The target is DNA-deoxyinosine glycosylase from Solimonas sp. K1W22B-7, and the binder is a 78-residue helical miniprotein.

Target sequence, possibly one domain of the protein: MSMVQSFAPVADERSTILILGSMPGAASLREEQYYAHPRNQFWWLMGELIGAGPDLPYARRMALLRQHGIAMWDVLARCERPGSLDSSIVEESIVANDFGLFYRRHPKIWRVFFNGSKAQSSYQQYVMPLLDVSDAHIEYQRLPSTSPAHASRPAADKLEAWRAVIGK

Starting binder: MARRRRKKLSPEERELKRELRERFIEALKEVVKINPALKLIAMNYIFEMSEARNNNDLEKMKEILAIVRKMLEEVRRQ

Folding the sequences together gives this model.
């Protein structure tokens, strides 16, 4: 079956927070852009919160994330995923990204937001065992998923929850 | 759907919130320094402390700190 690989992080020296998904969906992998599915609410939320909405070119949205100190990545670096569903991920194939190294390279990051519960559970299972106590200052918060598959929550409620990303 | 409004804290309670977090991190680091085998268990309390702190739940923060302090007492006796 097919191995899938997540993207390089979006980050720089200004980054103070990190937003994590689990692994890019099929549309995102195809387009080579974070959260590319037209019904994914991520870019609508970024539009409301920092002006990085879906009407802007992708490069402009990236620049706004960086300007606001918002880093972006995924928990899983690569995995085998037959059938393109997260539920089909072959667990023994999982390779997580190296967050210990990432936090050393981005020492201003102090808060990590999970885009949905799969991102959080994967981080707890595959990342936390490898972290050092030097990262004990990092705080965590799960946010409601932006995935179209989890559309039961009203958009206004998601926006209110996601305000945490800009300190509100 | 669940509440999204956090409990507001007095200035004294905000200071307590800060102190509880600082003491938690200090205790956690000391536990792991004395007994590195407890690292994963101790660090997983970071998620519970984060949630309590996000909700301004000072009582839950105190409970979590007490758990880690008990771990610290245990490792110091060994």
């Amino acid at each position: 079956m097919s191995m899938v690989q997540s993207f390089a992080p979006v980050a720089d020296e200004r980054s103070t927070i990190l937003i994590l998904g689990s692994m890019p969906g099929a549309a995102s992998l195809r387009e080579e852009q974070y959260y590319a599915h037209p019904r994914n609410q991520f870019w609508w939320l970024m539009g409301e919160l920092i002006g990085a909405g879906p009407d802007l070119p992708y490069a402009r949205r990236m620049a706004l994330l960086r300007q606001h100190g918002i880093a972006m990545w995924d928990v899983l670096a690569r995995c085998e995923r037959p059938g393109s569903l997260d539920s089909s991920i072959v667990e023994e194939s999982i390779v997580a990204n190296d967050f210990g190294l990432f936090y050393r390279r981005h020492p201003k990051i102090w808060r990590v937001f999970f885009n949905g519960s799969k991102a959080q559970s994967s981080y707890q299972q595959y990342v936390m065992p490898l972290l050092d106590v030097s990262d004990a200052h990092i705080e965590y918060q799960r946010l409601p998923s932006t995935s179209p598959a989890h559309a039961s929550r009203p958009a206004a409620d998601k926006l209110e929850a996601w305000r945490a990303v800009i300190g509100k | 759907m669940a509440r999204r409004r956090r409990k507001k804290l007095s200035p004294e309670e905000r200071e307590l919130k800060r102190e509880l977090r600082e003491r938690f991190i200090e205790a956690l680091k000391e536990v792991v320094k004395i007994n590195p085998a407890l690292k994963l268990i101790a660090m997983n309390y970071i998620f519970e402390m984060s949630e309590a702190r996000n909700n301004n739940d000072l009582e839950k923060m105190k409970e979590i700190l007490a758990i880690v302090r008990k771990m610290l007492e245990e490792v110091r006796r060994q």

The site spans a helical stretch (Q120 to L130), a loop (L131 to I138) and strand residues R111, F114 and E139 to Q141. Residues numbered above 78 are always the target's, and the rest are the binder's. Every structure here is a prediction, and every verdict on binding is drawn from those predictions without any measurement. Each variant is built on and compared with the template, the best design so far.

## Variant 1

Q: What do R21H, K29Y, N44M and R53K do to the starting binder?

A: They are predicted to be advantageous, and this variant becomes the template. N44 only grazes Q124 and M128, whereas the longer, nonpolar M44 packs against both. Y29 keeps the contact with V133, and K53 keeps the salt bridge to E139. H21 still touches E139 but gives up arginine's salt bridge and its hydrogen bond to the H137 backbone. Added nonpolar packing may outweigh that loss, though no single substitution can be credited.

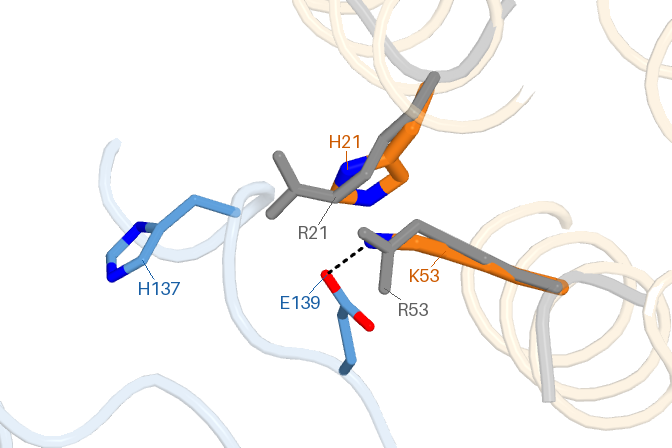
R21H and R53K beside H137 and E139, with old side chains gray, new ones orange and target residues blue. The close-ups each come from a single predicted structure, whose polar contacts are dashed; only those that persist from model to model count as bonds in the text.

## Variant 2

Q: How does the template respond to I25S, L28N, M43Y and N54Y?

A: It becomes far less likely to bind, by the model. In helix 1, the polar S25 and N28 lose light contacts with the target loop. Y43 hydrogen-bonds to the D132 backbone but leaves V133. Y54 adds a hydrogen bond to E139 while losing asparagine's bond to the Y140 backbone. The new bonds apparently cannot make up for what is lost.

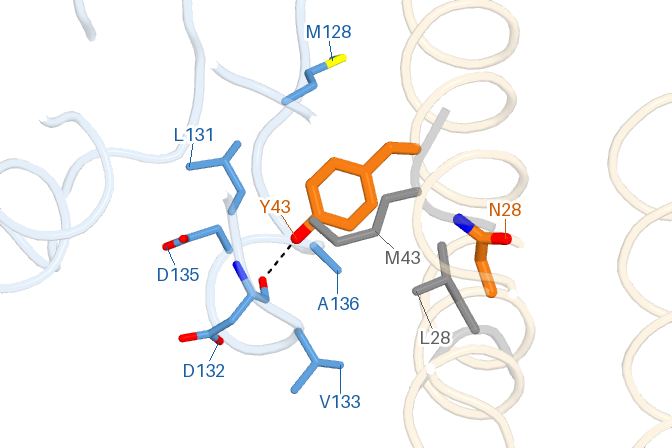
M43Y and L28N near M128, L131, D132, V133 and A136.

## Variant 3

Q: What happens with F47M and N54Y?

A: The pair is predicted to be damaging. F47, in helix 2, sits among F114, Y123, Q124, M128 and Y140. Methionine reaches all of these and Q120 too, but a flexible chain may fill this aromatic-rich patch less well than a ring. Y54 only brushes R111 and Q141, losing asparagine's hydrogen bonds to R111 and the Y140 backbone. Either change could be responsible.

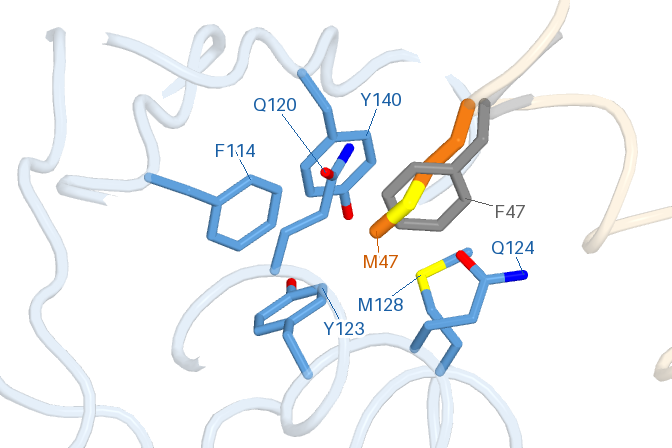
F47M among F114, Q120, Y123, Q124, M128 and Y140.

## Variant 4

Q: What is the effect of H21R, A42L, M43F and K53V?

A: By the model, this variant is less likely to bind. R21 regains its bonds to E139 and the H137 backbone, but the short, uncharged V53 cannot form a salt bridge with E139. F43 touches the same residues as methionine, position 42 stays off the target, and M44 loses its packing. The missing charge at 53 is one plausible cause.

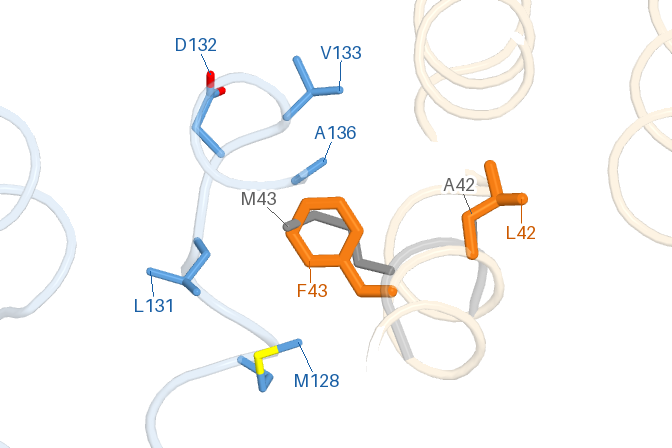
M43F and A42L near M128, L131, D132, V133 and A136.

## Variant 5

Q: How do H21R, K39P, M43Y and I46Q fare?

A: They are predicted to be severely damaging. The binder cannot be placed reliably, so its new contacts are unknown. In the template, K39 hydrogen-bonds to the L131 backbone, M43 lies along M128 and the loop, and I46 rests on A136 and Y140. Proline cannot donate that bond and may distort helix 2, while glutamine makes a nonpolar contact polar.

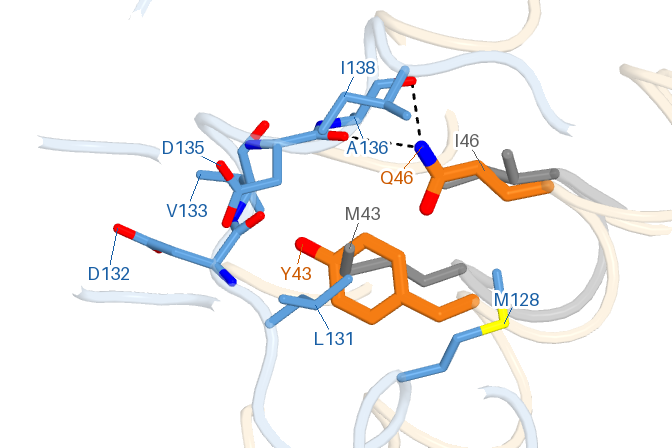
M43Y and I46Q near M128, L131, V133, A136 and I138.

## Variant 6

Q: What comes of R18E, I25L, M44N and K60R?

A: These are predicted to be tolerated, with no real gain, so the template stays. L25 packs on A136 and H137, which isoleucine only grazes, while N44 loses methionine's packing on Q124 and M128. Positions 18 and 60 make no lasting contact. Either the gain and loss cancel, or neither matters much.

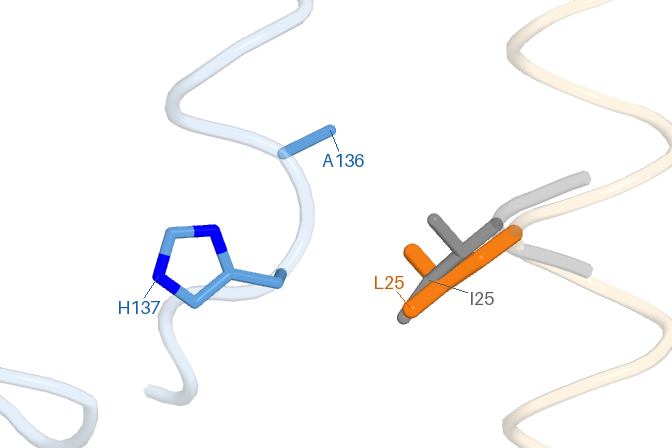
I25L beside A136 and H137.

## Variant 7

Q: What do L40R and K53P do?

A: The model makes this variant much less likely to bind. L40 packs on M128 and P129, while R40 keeps only P129 and brings a charge to a nonpolar spot. P53 loses the salt bridge to E139 and, lacking a backbone NH, probably disrupts helix 2.

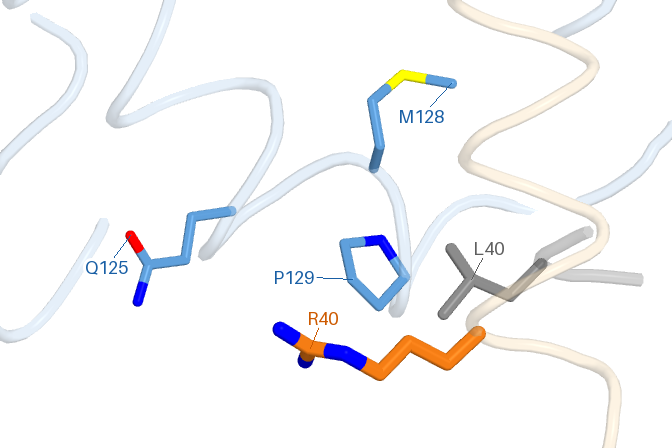
L40R near Q125, M128 and P129.

## Variant 8

Q: How does the combination of H21R, L40S, F47V and S50T perform?

A: It is predicted to be highly damaging, and no trustworthy binding pose emerges. Serine and valine are much smaller than L40 and F47, so they probably leave gaps around M128 and the aromatic patch. Threonine keeps a hydroxyl, but its extra methyl may crowd the spot where S50 hydrogen-bonds to the Y140 backbone. These explanations rest on the template's contacts alone.

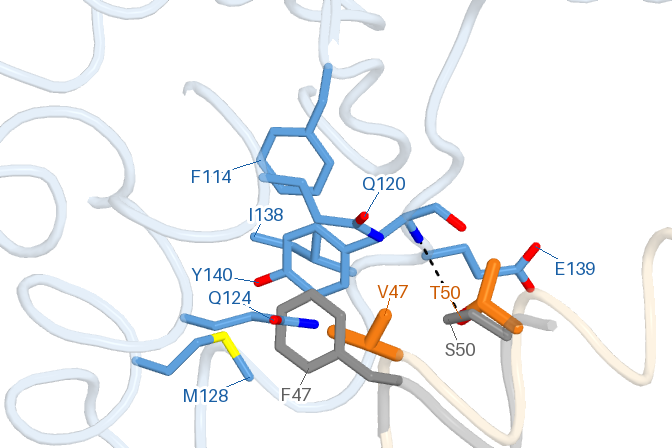
F47V and S50T near F114, Q124, M128, E139 and Y140.

## Variant 9

Q: What follows from L28Y and I46T?

A: The result is far less likely to bind, by the model. Y28 packs on A136, which leucine hardly reaches. The smaller, more polar T46 loses A136 and only skims Y140 and M128. Nearby, M43 comes away from D132 and V133. The bulky tyrosine may push the loop away, or threonine may leave too little nonpolar surface.

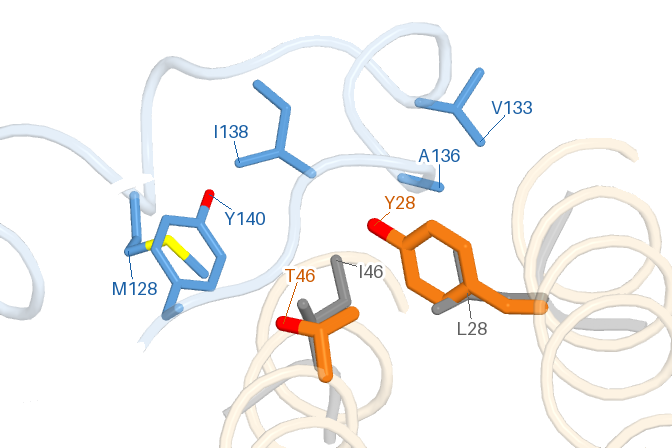
I46T and L28Y near M128, V133, A136 and Y140.

## Variant 10

Q: What happens when L28P joins M44E?

A: A large damaging effect is predicted. E44 trades packing on Q124 and M128 for a hydrogen bond to Q124, and P28 makes no steady contact. The binder shifts, and V32, K39 and L40 lose their contacts with V133, L131 and P129, respectively. Since asparagine at 44 is tolerated in variant 6, proline within helix 1 or the new charge near M128 is a likelier cause than lost methionine packing.

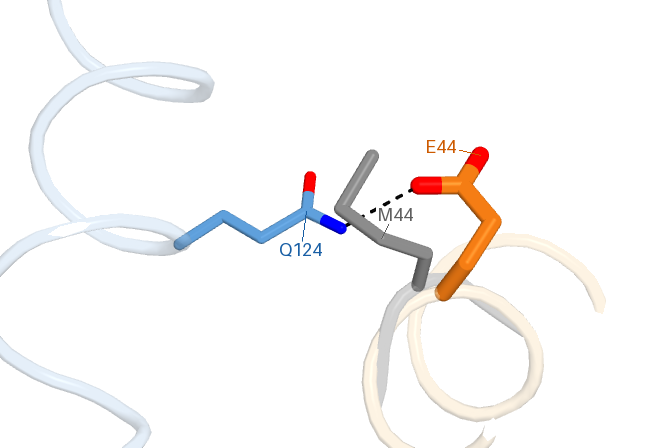
M44E beside Q124, with the old binder laid onto the new pose.

## Variant 11

Q: How do H21R, K39T, M43Q and M44Q affect the template?

A: They leave it much less likely to bind, by the model. R21 recovers its polar contacts, Q43 hydrogen-bonds to the M128 and L131 backbones, and Q44 bonds to Q124. However, T39 no longer reaches L131, and the methionines' packing shrinks to Q43's contact with M128. Hydrogen bonds, which must compete with water, seem a poor exchange for covering this nonpolar surface.

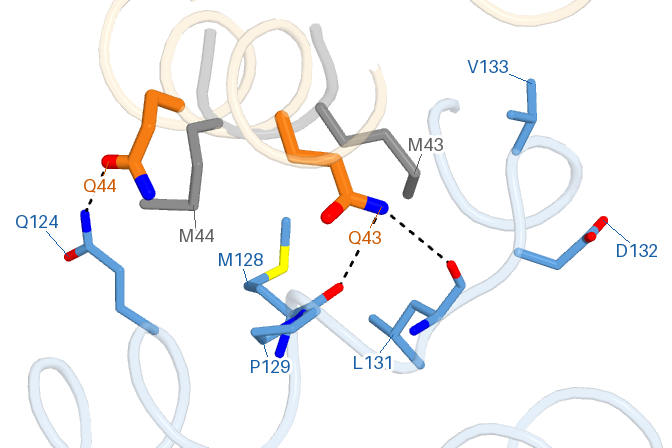
M43Q and M44Q near Q124, M128, L131, D132 and V133.

## Variant 12

Q: What is the outcome of F47I with N54Q?

A: The prediction is strongly damaging. I47 keeps Q124, M128 and Y140 but falls short of F114 and Y123. Q54, longer than asparagine by one methylene, still touches Q141 but loses the hydrogen bonds to R111 and the Y140 backbone. Shape and reach seem to matter, though, as in variant 3, the two positions change together.

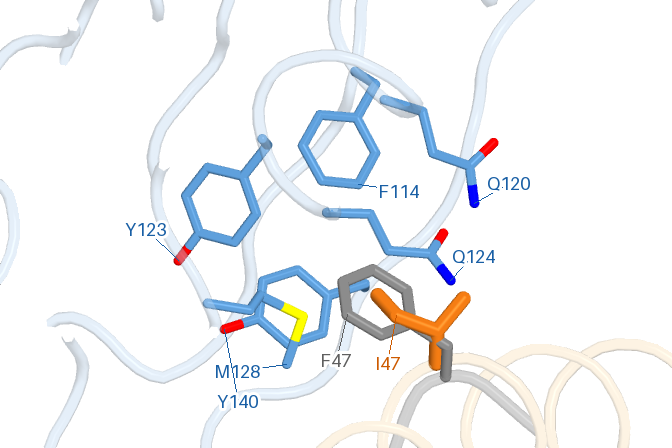
F47I among F114, Y123, Q124, M128 and Y140.

## Variant 13

Q: What do I25M and K53R bring?

A: The variant is far less likely to bind, by the model. M25 packs on A136, and R53 keeps the salt bridge to E139, though without lysine's packing there. M44 also loses M128. These modest changes do not explain so large a drop, especially as the starting binder also has R53.

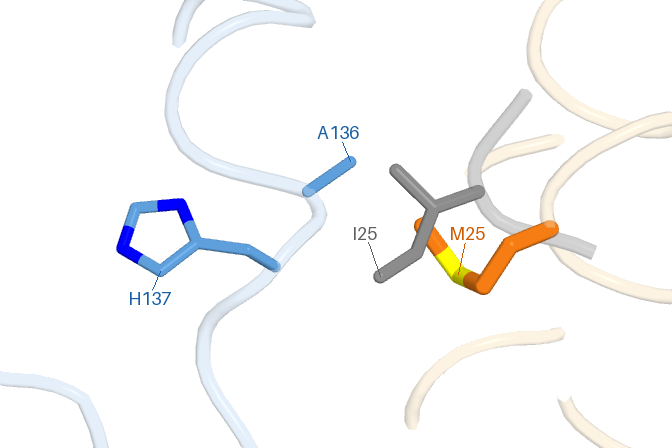
I25M beside A136 and H137.

## Variant 14

Q: How do K60A and I64V turn out?

A: They are predicted to be advantageous, and both enter the template. These positions lie in helix 3, with no steady target contact before or after, so the contacts offer no explanation. An effect on the binder's own fold is possible, since alanine suits helices well.

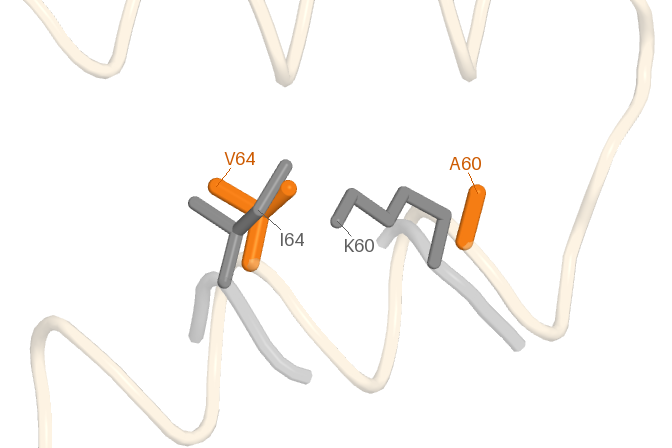
K60A and I64V, with no target residue close enough to draw.

## Variant 15

Q: What do R4K, R6K, L40V and A66G change?

A: They are predicted to be tolerated, about level with the template, and are not kept. Positions 4, 6 and 66 make no lasting target contact. V40 holds P129 but loses M128, while M43 picks up L131. A smaller nonpolar residue seems sufficient at 40, so losing M128 there is unlikely to explain variant 7 by itself.

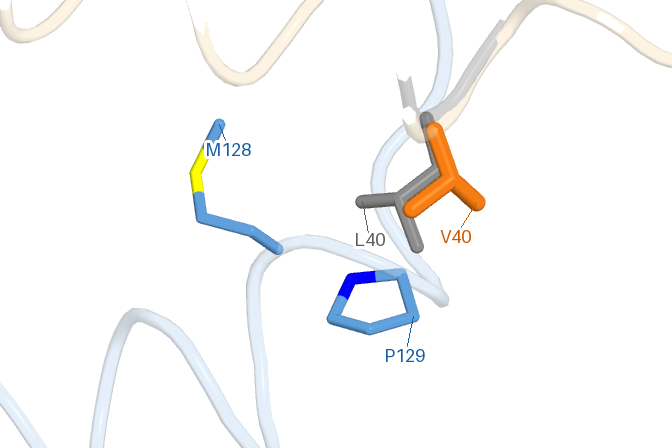
L40V beside M128 and P129.

## Variant 16

Q: What is the result of I25L, K39R, L40V and V68L?

A: The variant is about as likely to bind, by the model, and the template stands. R39 keeps the hydrogen bond to the L131 backbone and adds another to that of P129, as arginine's branched tip allows. L25 adds H137, V40 again loses M128, and position 68 stays off the target. The added contacts bring no net gain.

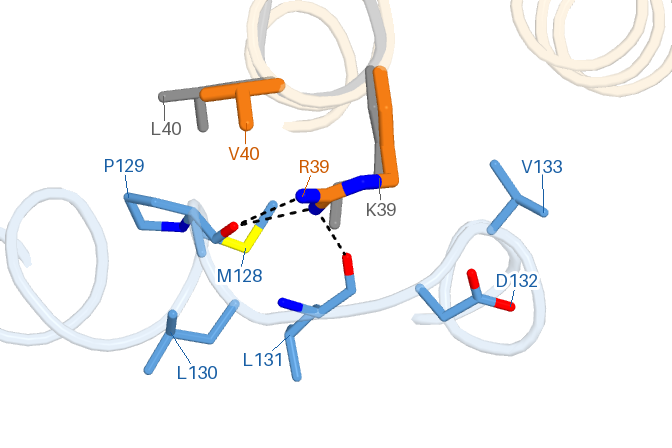
K39R and L40V near M128, P129, L130 and L131.

## What the target wants

The best design is variant 14, carrying R21H, K29Y, N44M, R53K, K60A and I64V. It has a confidently modelled interface and is predicted to be more likely to bind than the starting binder.

Final binder: MARRRRKKLSPEERELKRELHERFIEALYEVVKINPALKLIAMMYIFEMSEAKNNNDLEAMKEVLAIVRKMLEEVRRQ

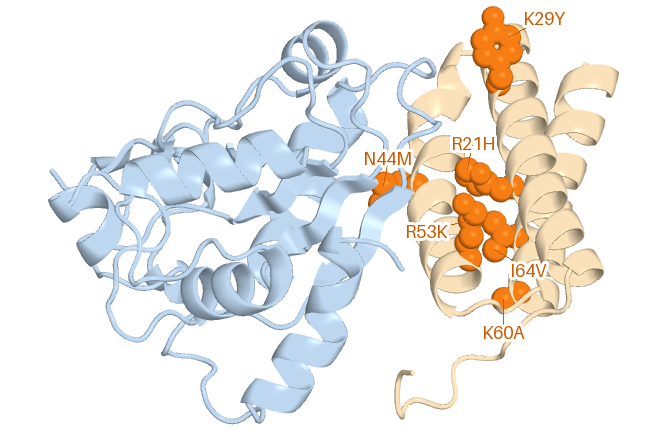
The final complex, with the target pale blue, the binder pale orange and side chains that differ from the start as orange spheres.

Because substitutions always come in groups, preferences at single positions are inferences. The predictions favor a nonpolar face on helix 2: phenylalanine at 47 against F114, Y123, M128 and Y140, methionine at 43 along M128 and the loop, and isoleucine at 46 on A136 and Y140. Position 40 accepts leucine or valine against P129. Methionine at 44 adds packing but appears dispensable. From helix 1, Y29 and V32 cover V133, and isoleucine or leucine at 25 meets A136.

Around this face, the predictions favor lysine or arginine at 39 for the L131 backbone, serine at 50 for the Y140 backbone, lysine at 53 for E139, and asparagine at 54 for R111 and the Y140 backbone. They disfavor prolines in the contacting helices, polar replacements at 40, 43 and 46, smaller residues at 47, larger ones at 54, and extra hydrogen bonds gained at the expense of nonpolar packing.